The target is a DNA-binding protein from Opitutaceae.

Target sequence: MGLTLGKRTSREGKEMNTPASLPNGDEFLLLPEIAPVLRCSVKTVRRLIQDGKLKSVKIRGRVFVLKSAFHDYFHRIKKTR

Starting antibody Fv, numbered sequentially along each chain: VH: EVQLVESGAEVKKPGSSVKVSCKASGGSIRNHIFTWVRQAPGQGLEWVGGFILRFDNVNYAQKFQGRVTITADESTSTAYMELTSLTSEDTAVYYCARDQLGSVDMRIPWGQGTLVTVSS VL: DIQLTQSPSSLSASVGDRVTITCQASQDIDNYLNWYQQKPGKAPNLLIYDASNLQTGVPSRFRGSGSGTDFTFTISSLQPEDIATYYCQQLENTPRTFGQGTRLEIK

Predicted structure:
Amino acid sequence: MGLTLGKRTSREGKEMNTPASLPNGDEFLLLPEIAPVLRCSVKTVRRLIQDGKLKSVKIRGRVFVLKSAFHDYFHRIKKTR
Amino acid sequence: EVQLVESGAEVKKPGSSVKVSCKASGGSIRNHIFTWVRQAPGQGLEWVGGFILRFDNVNYAQKFQGRVTITADESTSTAYMELTSLTSEDTAVYYCARDQLGSVDMRIPWGQGTLVTVSS
Amino acid sequence: DIQLTQSPSSLSASVGDRVTITCQASQDIDNYLNWYQQKPGKAPNLLIYDASNLQTGVPSRFRGSGSGTDFTFTISSLQPEDIATYYCQQLENTPRTFGQGTRLEIK
């Protein structure tokens, strides 16, 4: 999946710290941000990634999960509860 | 720039409750993580809990479970922390801090702190 | 809960000295560790995130390193304005605990 930086305002670059929008409107989430929602540690989230259950991308040394991938995973585990 | 402004200092009696507010100037709080941290006089920082409005997700440190409630009002861009059954051990400065979901570069503005003094 | 132990608890150093503070985690936290500076009467201020990334606008004399359980924070040449207490914080799991702090003073 290609990564596109969000559109910058030509004047100030005020959105440099805002996550970039992807072509399909998807967003990035950090592992420490999704772990509490899943009620687990980041180590557990990393295991999900290693097992292929959750897709990730790395940007400038930080590991992210796409919001759509997180939503799909979260939806699946709700069905099996 | 975004600023976090907390409510004013409070003096409380043991057994009462306090509700501290944290207003974000400059926009919506939907895509943010709000964190509450306290610091007793002369002591270190202690994580109280956090709230992510977008996921309706709240987490509390176990020592505060049952006494703390963290909420937010999106229409006023304000986060709240309420602590009940106060004792003198709850005397502290209460800080709010904010992080943006999914940021490539981390930036964490903090409120100025709210002193809560619990005395008889 | 993940315990963070900072060393030393306090230290005095001269302007221009290299200062080193360590943070040890009770379990593996990968690189999910932040360093904060807190000056008296002020809120904490983020200096370093993810163990080694310098926050925008923070002077380059500040540096962080480490992963797993052992982390180091260094000031390469101490300045008078660096008088503060320094804290590490882990983001691996909730509660997102802090170290006990390291008070830094100028001799």

All structures and changes in binding described here come from computation, not from measurement.

The first trial changes heavy R to W at position 54 and light E to L at position 92. Heavy R54 forms a salt bridge with target E27, while light E92 rests against target V42 and hydrogen-bonds to the backbone of V42 and K43. Predicted affinity decreases sharply. The variant cannot be placed reliably on the target, so the loss of these polar contacts is only a possible cause.

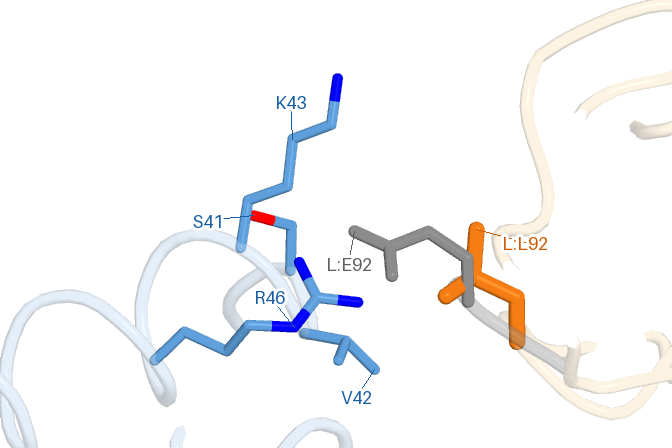
Light E to L at position 92, with the old side chain in gray, the new one in orange and target S41, V42, K43 and R46 in blue. Each close-up shows one of several predicted models, with close polar atoms joined by dashes; a bond that most other predictions lack is treated as absent in the text.

The second trial changes light D to S at position 30, N to D at position 93 and R to H at position 96. The old residues respectively pair with target R46, lie against target S41 and hydrogen-bond to the backbone of target P32. The variant ranks higher and becomes the working design. In a shifted pose, light S30 only grazes R46, D93 stays against S41 and H96 has no lasting contact, while heavy D105 reaches target M16. These contacts do not readily explain the gain.

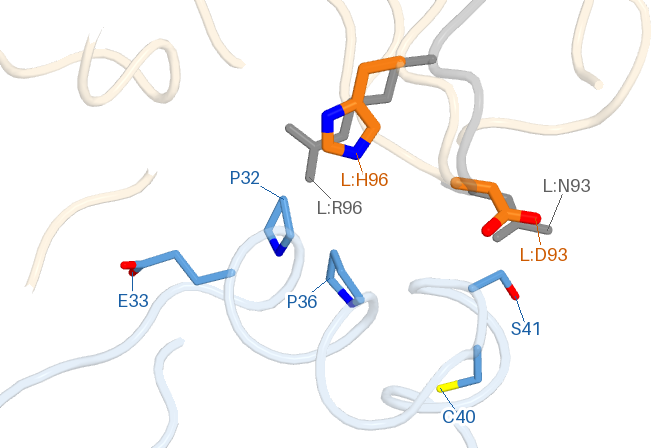
Light N to D at position 93 and R to H at position 96, with target P32, E33, P36, C40 and S41.

Next come heavy H to N at position 32 and V to T at position 58. Heavy H32 has no stable target contact, and V58 just brushes target R39. The pair is predicted to be harmless but no help, and is not kept. Heavy N32 stays unengaged, and T58 gains a backbone hydrogen bond to R39 as heavy N57 loses its bond to target P36, perhaps an even trade.

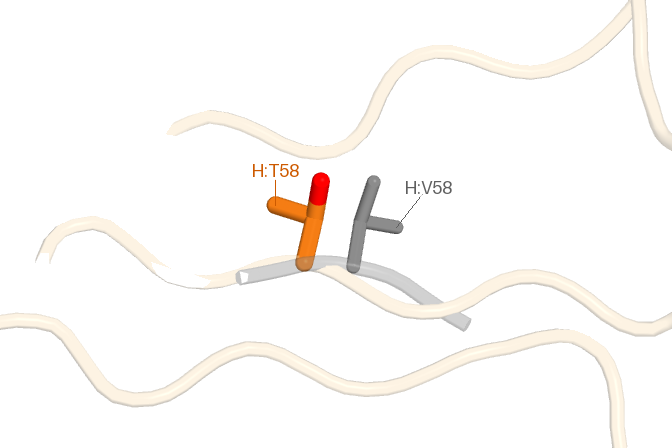
Heavy V to T at position 58, with no target residue near enough to draw.

The fourth trial changes light N to Q at position 53 and H to Q at position 96. Light N53 skims target N17, and H96 has no regular partner. The variant comes out far behind in the prediction. It has no dependable pose, and the sparse contacts of the old residues do not explain the drop.

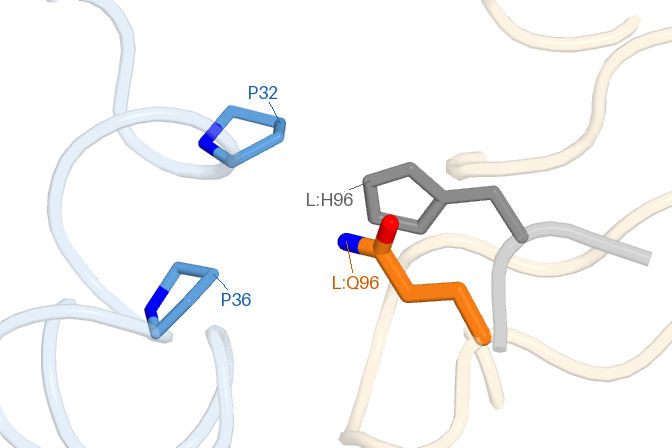
Light H to Q at position 96, with target P32 and P36.

In the fifth trial, heavy F to V at position 55 accompanies light E to F at position 92. Heavy F55 sits against target V37 and F70, and light E92 now adds a salt bridge with target R46 to its earlier contacts. The variant ranks far lower, with no clear binding mode. Valine may be too small for the hydrophobic patch, and phenylalanine cannot replace glutamate's polar bonds, but the effects are not separated.

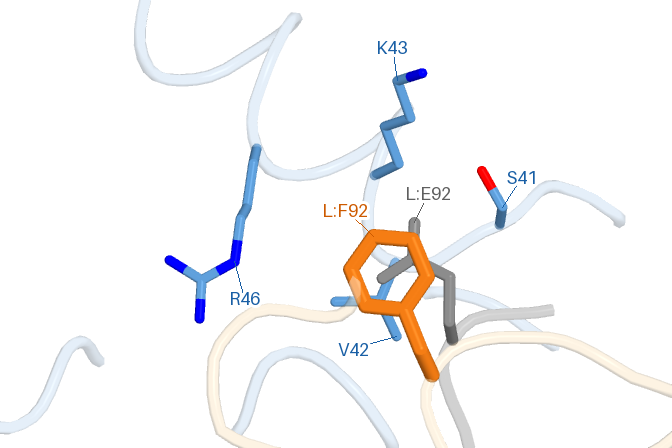
Light E to F at position 92, with target S41, V42, K43 and R46.

The sixth trial changes heavy V to L at position 104, heavy D to E at position 105 and light Y to E at position 32. Both heavy residues touch target M16, V104 also meets target N17, and light Y32 covers target P32 and V42. Predicted affinity decreases greatly. Heavy L104 moves onto target F64 and heavy E105 loses contact, while light E32 keeps V42 and pairs with target R46. That new salt bridge may not repay the lost P32 contact and the bridge between heavy R54 and target E27, which breaks as the pose shifts.

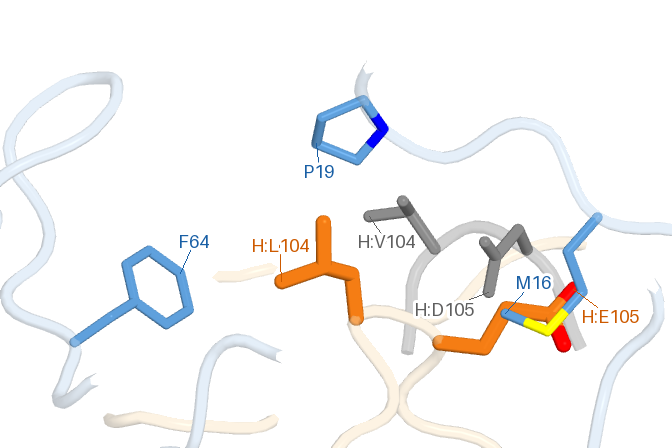
Heavy V to L at position 104 and D to E at position 105, with target M16, P19 and F64 and the old binder overlaid on the new pose.

The seventh trial combines heavy V to I at position 104 with light Y to D at position 32 and light D to N at position 93. On the target, heavy V104 contacts M16 and N17, light Y32 contacts P32 and V42, and light D93 contacts S41. The set is predicted to be very harmful. No trustworthy pose emerges, though removing the tyrosine ring from a nonpolar surface is again a plausible contributor.

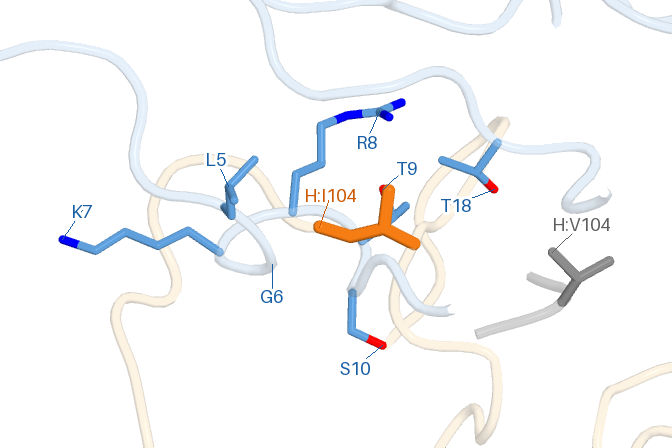
Heavy V to I at position 104, overlaid on the earlier pose, with target L5 through S10 and T18.

The eighth trial changes heavy I to M at position 52, heavy D to E at position 105 and light Y to E at position 32. Heavy I52 grazes target E33 and V37, heavy D105 meets target M16, and light Y32 lies over target P32 and V42. The variant ranks lower. Heavy M52 only brushes V37, heavy E105 disengages, and light E32 again trades P32 for target R46. Light D28 gains a salt bridge to target K43, but light E92 loses its bridge to R46 and heavy R54 its bridge to target E27. The added acid may thus displace an existing pairing.

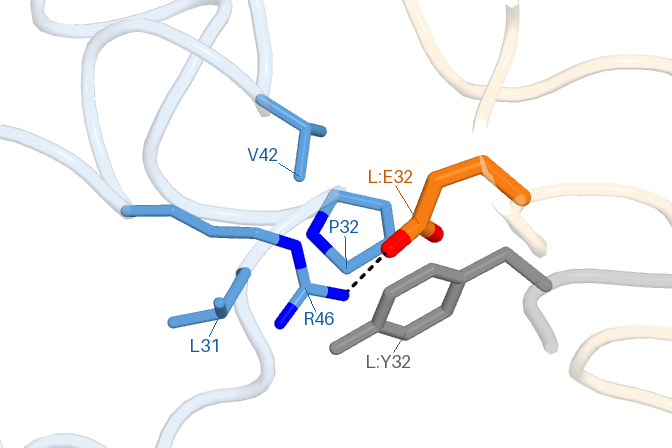
Light Y to E at position 32, with target L31, P32, V42 and R46.

The ninth trial changes heavy N to K at position 31 and M to E at position 106, where neither old residue holds a target contact. Predicted affinity increases, and both substitutions enter the working design. Heavy K31, in CDR-H1, lies against target E27 and forms a salt bridge, while heavy E106 stays off the target. The pose also shifts heavy R54 away from the like charge of target K67. The new bridge is the likeliest reason, although the lysine is not tested alone.

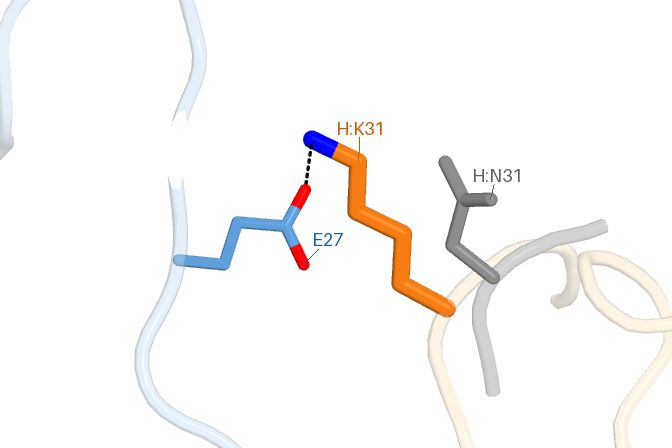
Heavy N to K at position 31, with target E27.

Heavy G to D at position 102 and light S to R at position 30 make up the tenth trial. The glycine's backbone hydrogen-bonds to target N17 and R62, and the serine lightly touches target R46. This variant falls far behind in the prediction, and its placement is uncertain. A side chain may crowd the CDR-H3 backbone contacts, and arginine may repel R46.

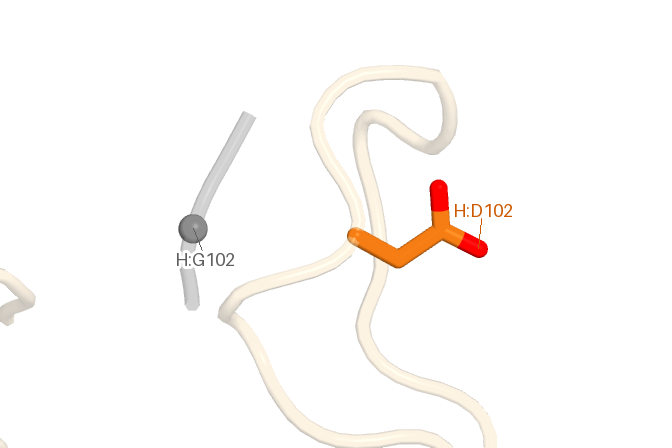
Heavy G to D at position 102, overlaid on the earlier pose, with no target residue near enough to draw.

The eleventh trial changes heavy F to R at position 55 and S to G at position 103. Heavy F55 now nestles among target L29, V37 and F70, while heavy S103 skims target N17. Predicted affinity decreases steeply. With no reliable pose to inspect, one can only infer that a charge suits the hydrophobic patch poorly or that glycine loosens the loop.

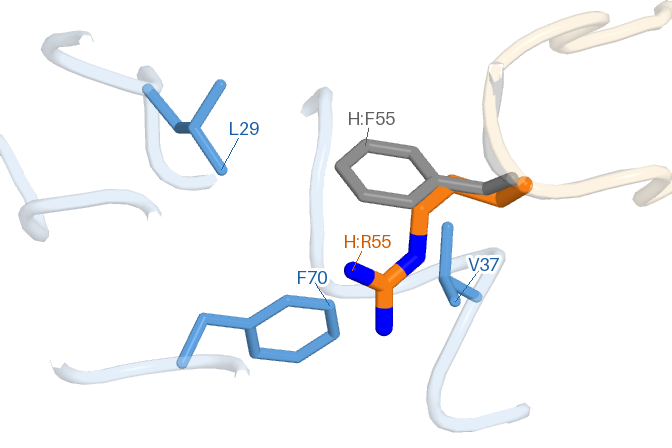
Heavy F to R at position 55, overlaid on the earlier pose, with target L29, V37 and F70.

The twelfth trial pairs heavy N to K at position 57 with light E to L at position 92. Heavy N57 bonds to the backbone of target P36 and touches V37, and light E92 engages target V42, K43 and R46. The pair is predicted to be strongly harmful and yields no settled pose. Both substitutions remove a side chain that bonds to the target's backbone, which may explain the loss.

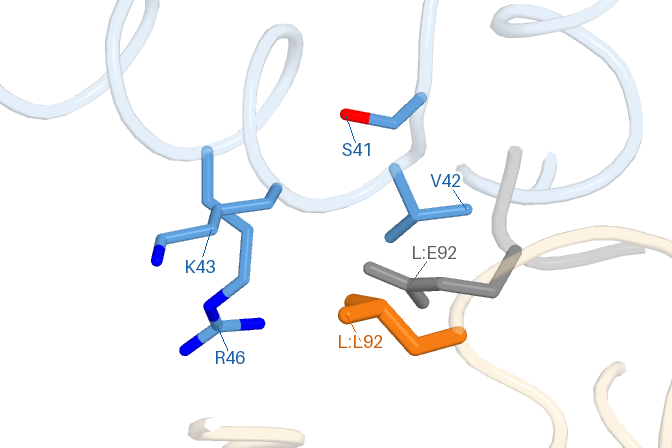
Light E to L at position 92, with target S41, V42, K43 and R46.

The thirteenth trial changes heavy V to S at position 104, heavy D to L at position 105 and light E to I at position 92. On the target, heavy V104 rests on M16 and N17, heavy D105 grazes E15 and M16, and light E92 holds V42, K43 and R46. The variant ranks much lower. Heavy S104 makes only glancing contacts, heavy L105 settles on M16, and heavy L101 leaves target L30. Light I92 still touches V42 but has none of glutamate's polar bonds, suggesting that packing alone is insufficient there.

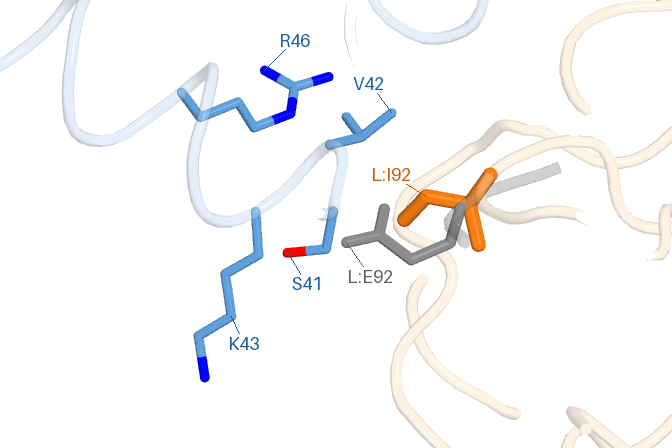
Light E to I at position 92, with target S41, V42, K43 and R46.

In the fourteenth trial, the substitutions are heavy K to L at position 31 and I to G at position 33. The lysine pairs with target E27, and the isoleucine leans on target E33. The variant comes out behind in the prediction. Neither new residue keeps a contact, and in the shifted pose heavy I52 meets target P36 while heavy G102 loses its bond to target R62. Losing either CDR-H1 contact could account for the decline.

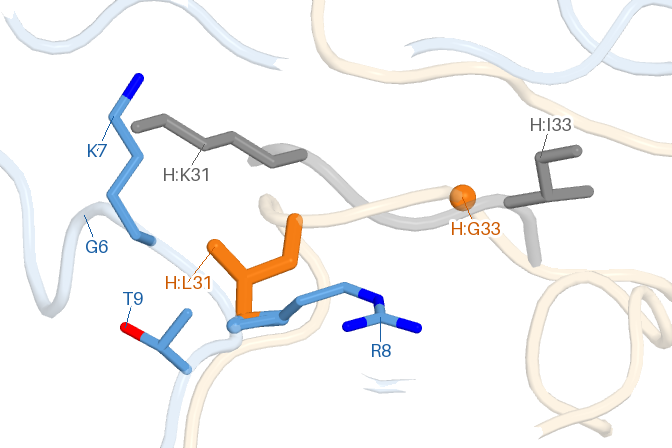
Heavy K to L at position 31 and I to G at position 33, with target G6 through T9 and the old binder overlaid on the new pose.

The fifteenth trial changes heavy F to Y at position 55 and D to K at position 99. Heavy F55 contacts target L29, V37 and F70, and heavy D99 has no consistent partner. Predicted affinity increases, and both substitutions are kept. Heavy Y55 retains V37 and F70 and hydrogen-bonds to target H71, while heavy K99 forms a salt bridge with target E33, which heavy R54 releases. As the pose shifts, heavy N59 bonds to target R39, and heavy L101 exchanges target L30 and P32 for L29. The added hydroxyl and the complementary charge may both contribute.

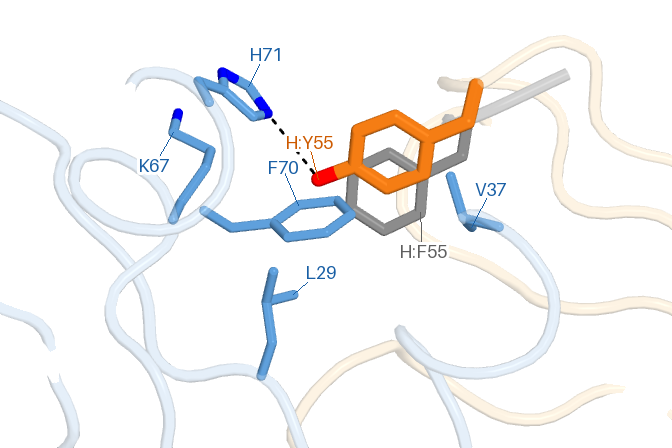
Heavy F to Y at position 55, with target L29, V37, K67, F70 and H71.

This last working design is the best overall and ranks far higher than the start, with a confidently modelled interface. It carries heavy K31, Y55, K99 and E106 and light S30, D93 and H96.

Final sequence: VH: EVQLVESGAEVKKPGSSVKVSCKASGGSIRKHIFTWVRQAPGQGLEWVGGFILRYDNVNYAQKFQGRVTITADESTSTAYMELTSLTSEDTAVYYCARKQLGSVDERIPWGQGTLVTVSS VL: DIQLTQSPSSLSASVGDRVTITCQASQDISNYLNWYQQKPGKAPNLLIYDASNLQTGVPSRFRGSGSGTDFTFTISSLQPEDIATYYCQQLEDTPHTFGQGTRLEIK

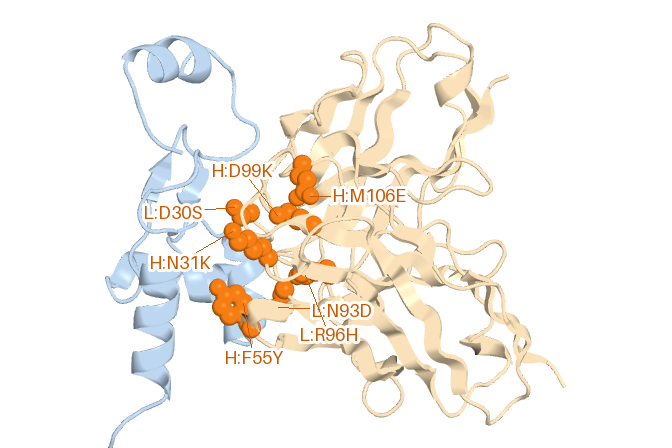
The final complex, with the target in pale blue, the binder in pale orange and side chains that differ from the start as orange spheres.

The predictions favor positive side chains facing the target's acids: heavy K31 and R54 at target E27, and heavy K99 at target E33. They favor aromatic rings on its nonpolar patches, with heavy Y55 on target V37 and F70, its hydroxyl available to H71, and light Y32 on target P32 and V42. They also favor keeping polar partners for the target's backbone, namely light E92 at V42 and K43 and heavy N57 at P36, along with the small heavy G102 and V104 in CDR-H3.

Because every trial combines substitutions, these single-position preferences remain inferences. On that footing, the predictions argue against a hydrophobic residue at light 92, an acid at light 32 or heavy 102, a small or charged residue at heavy 55, and adding a salt bridge at the expense of established contacts.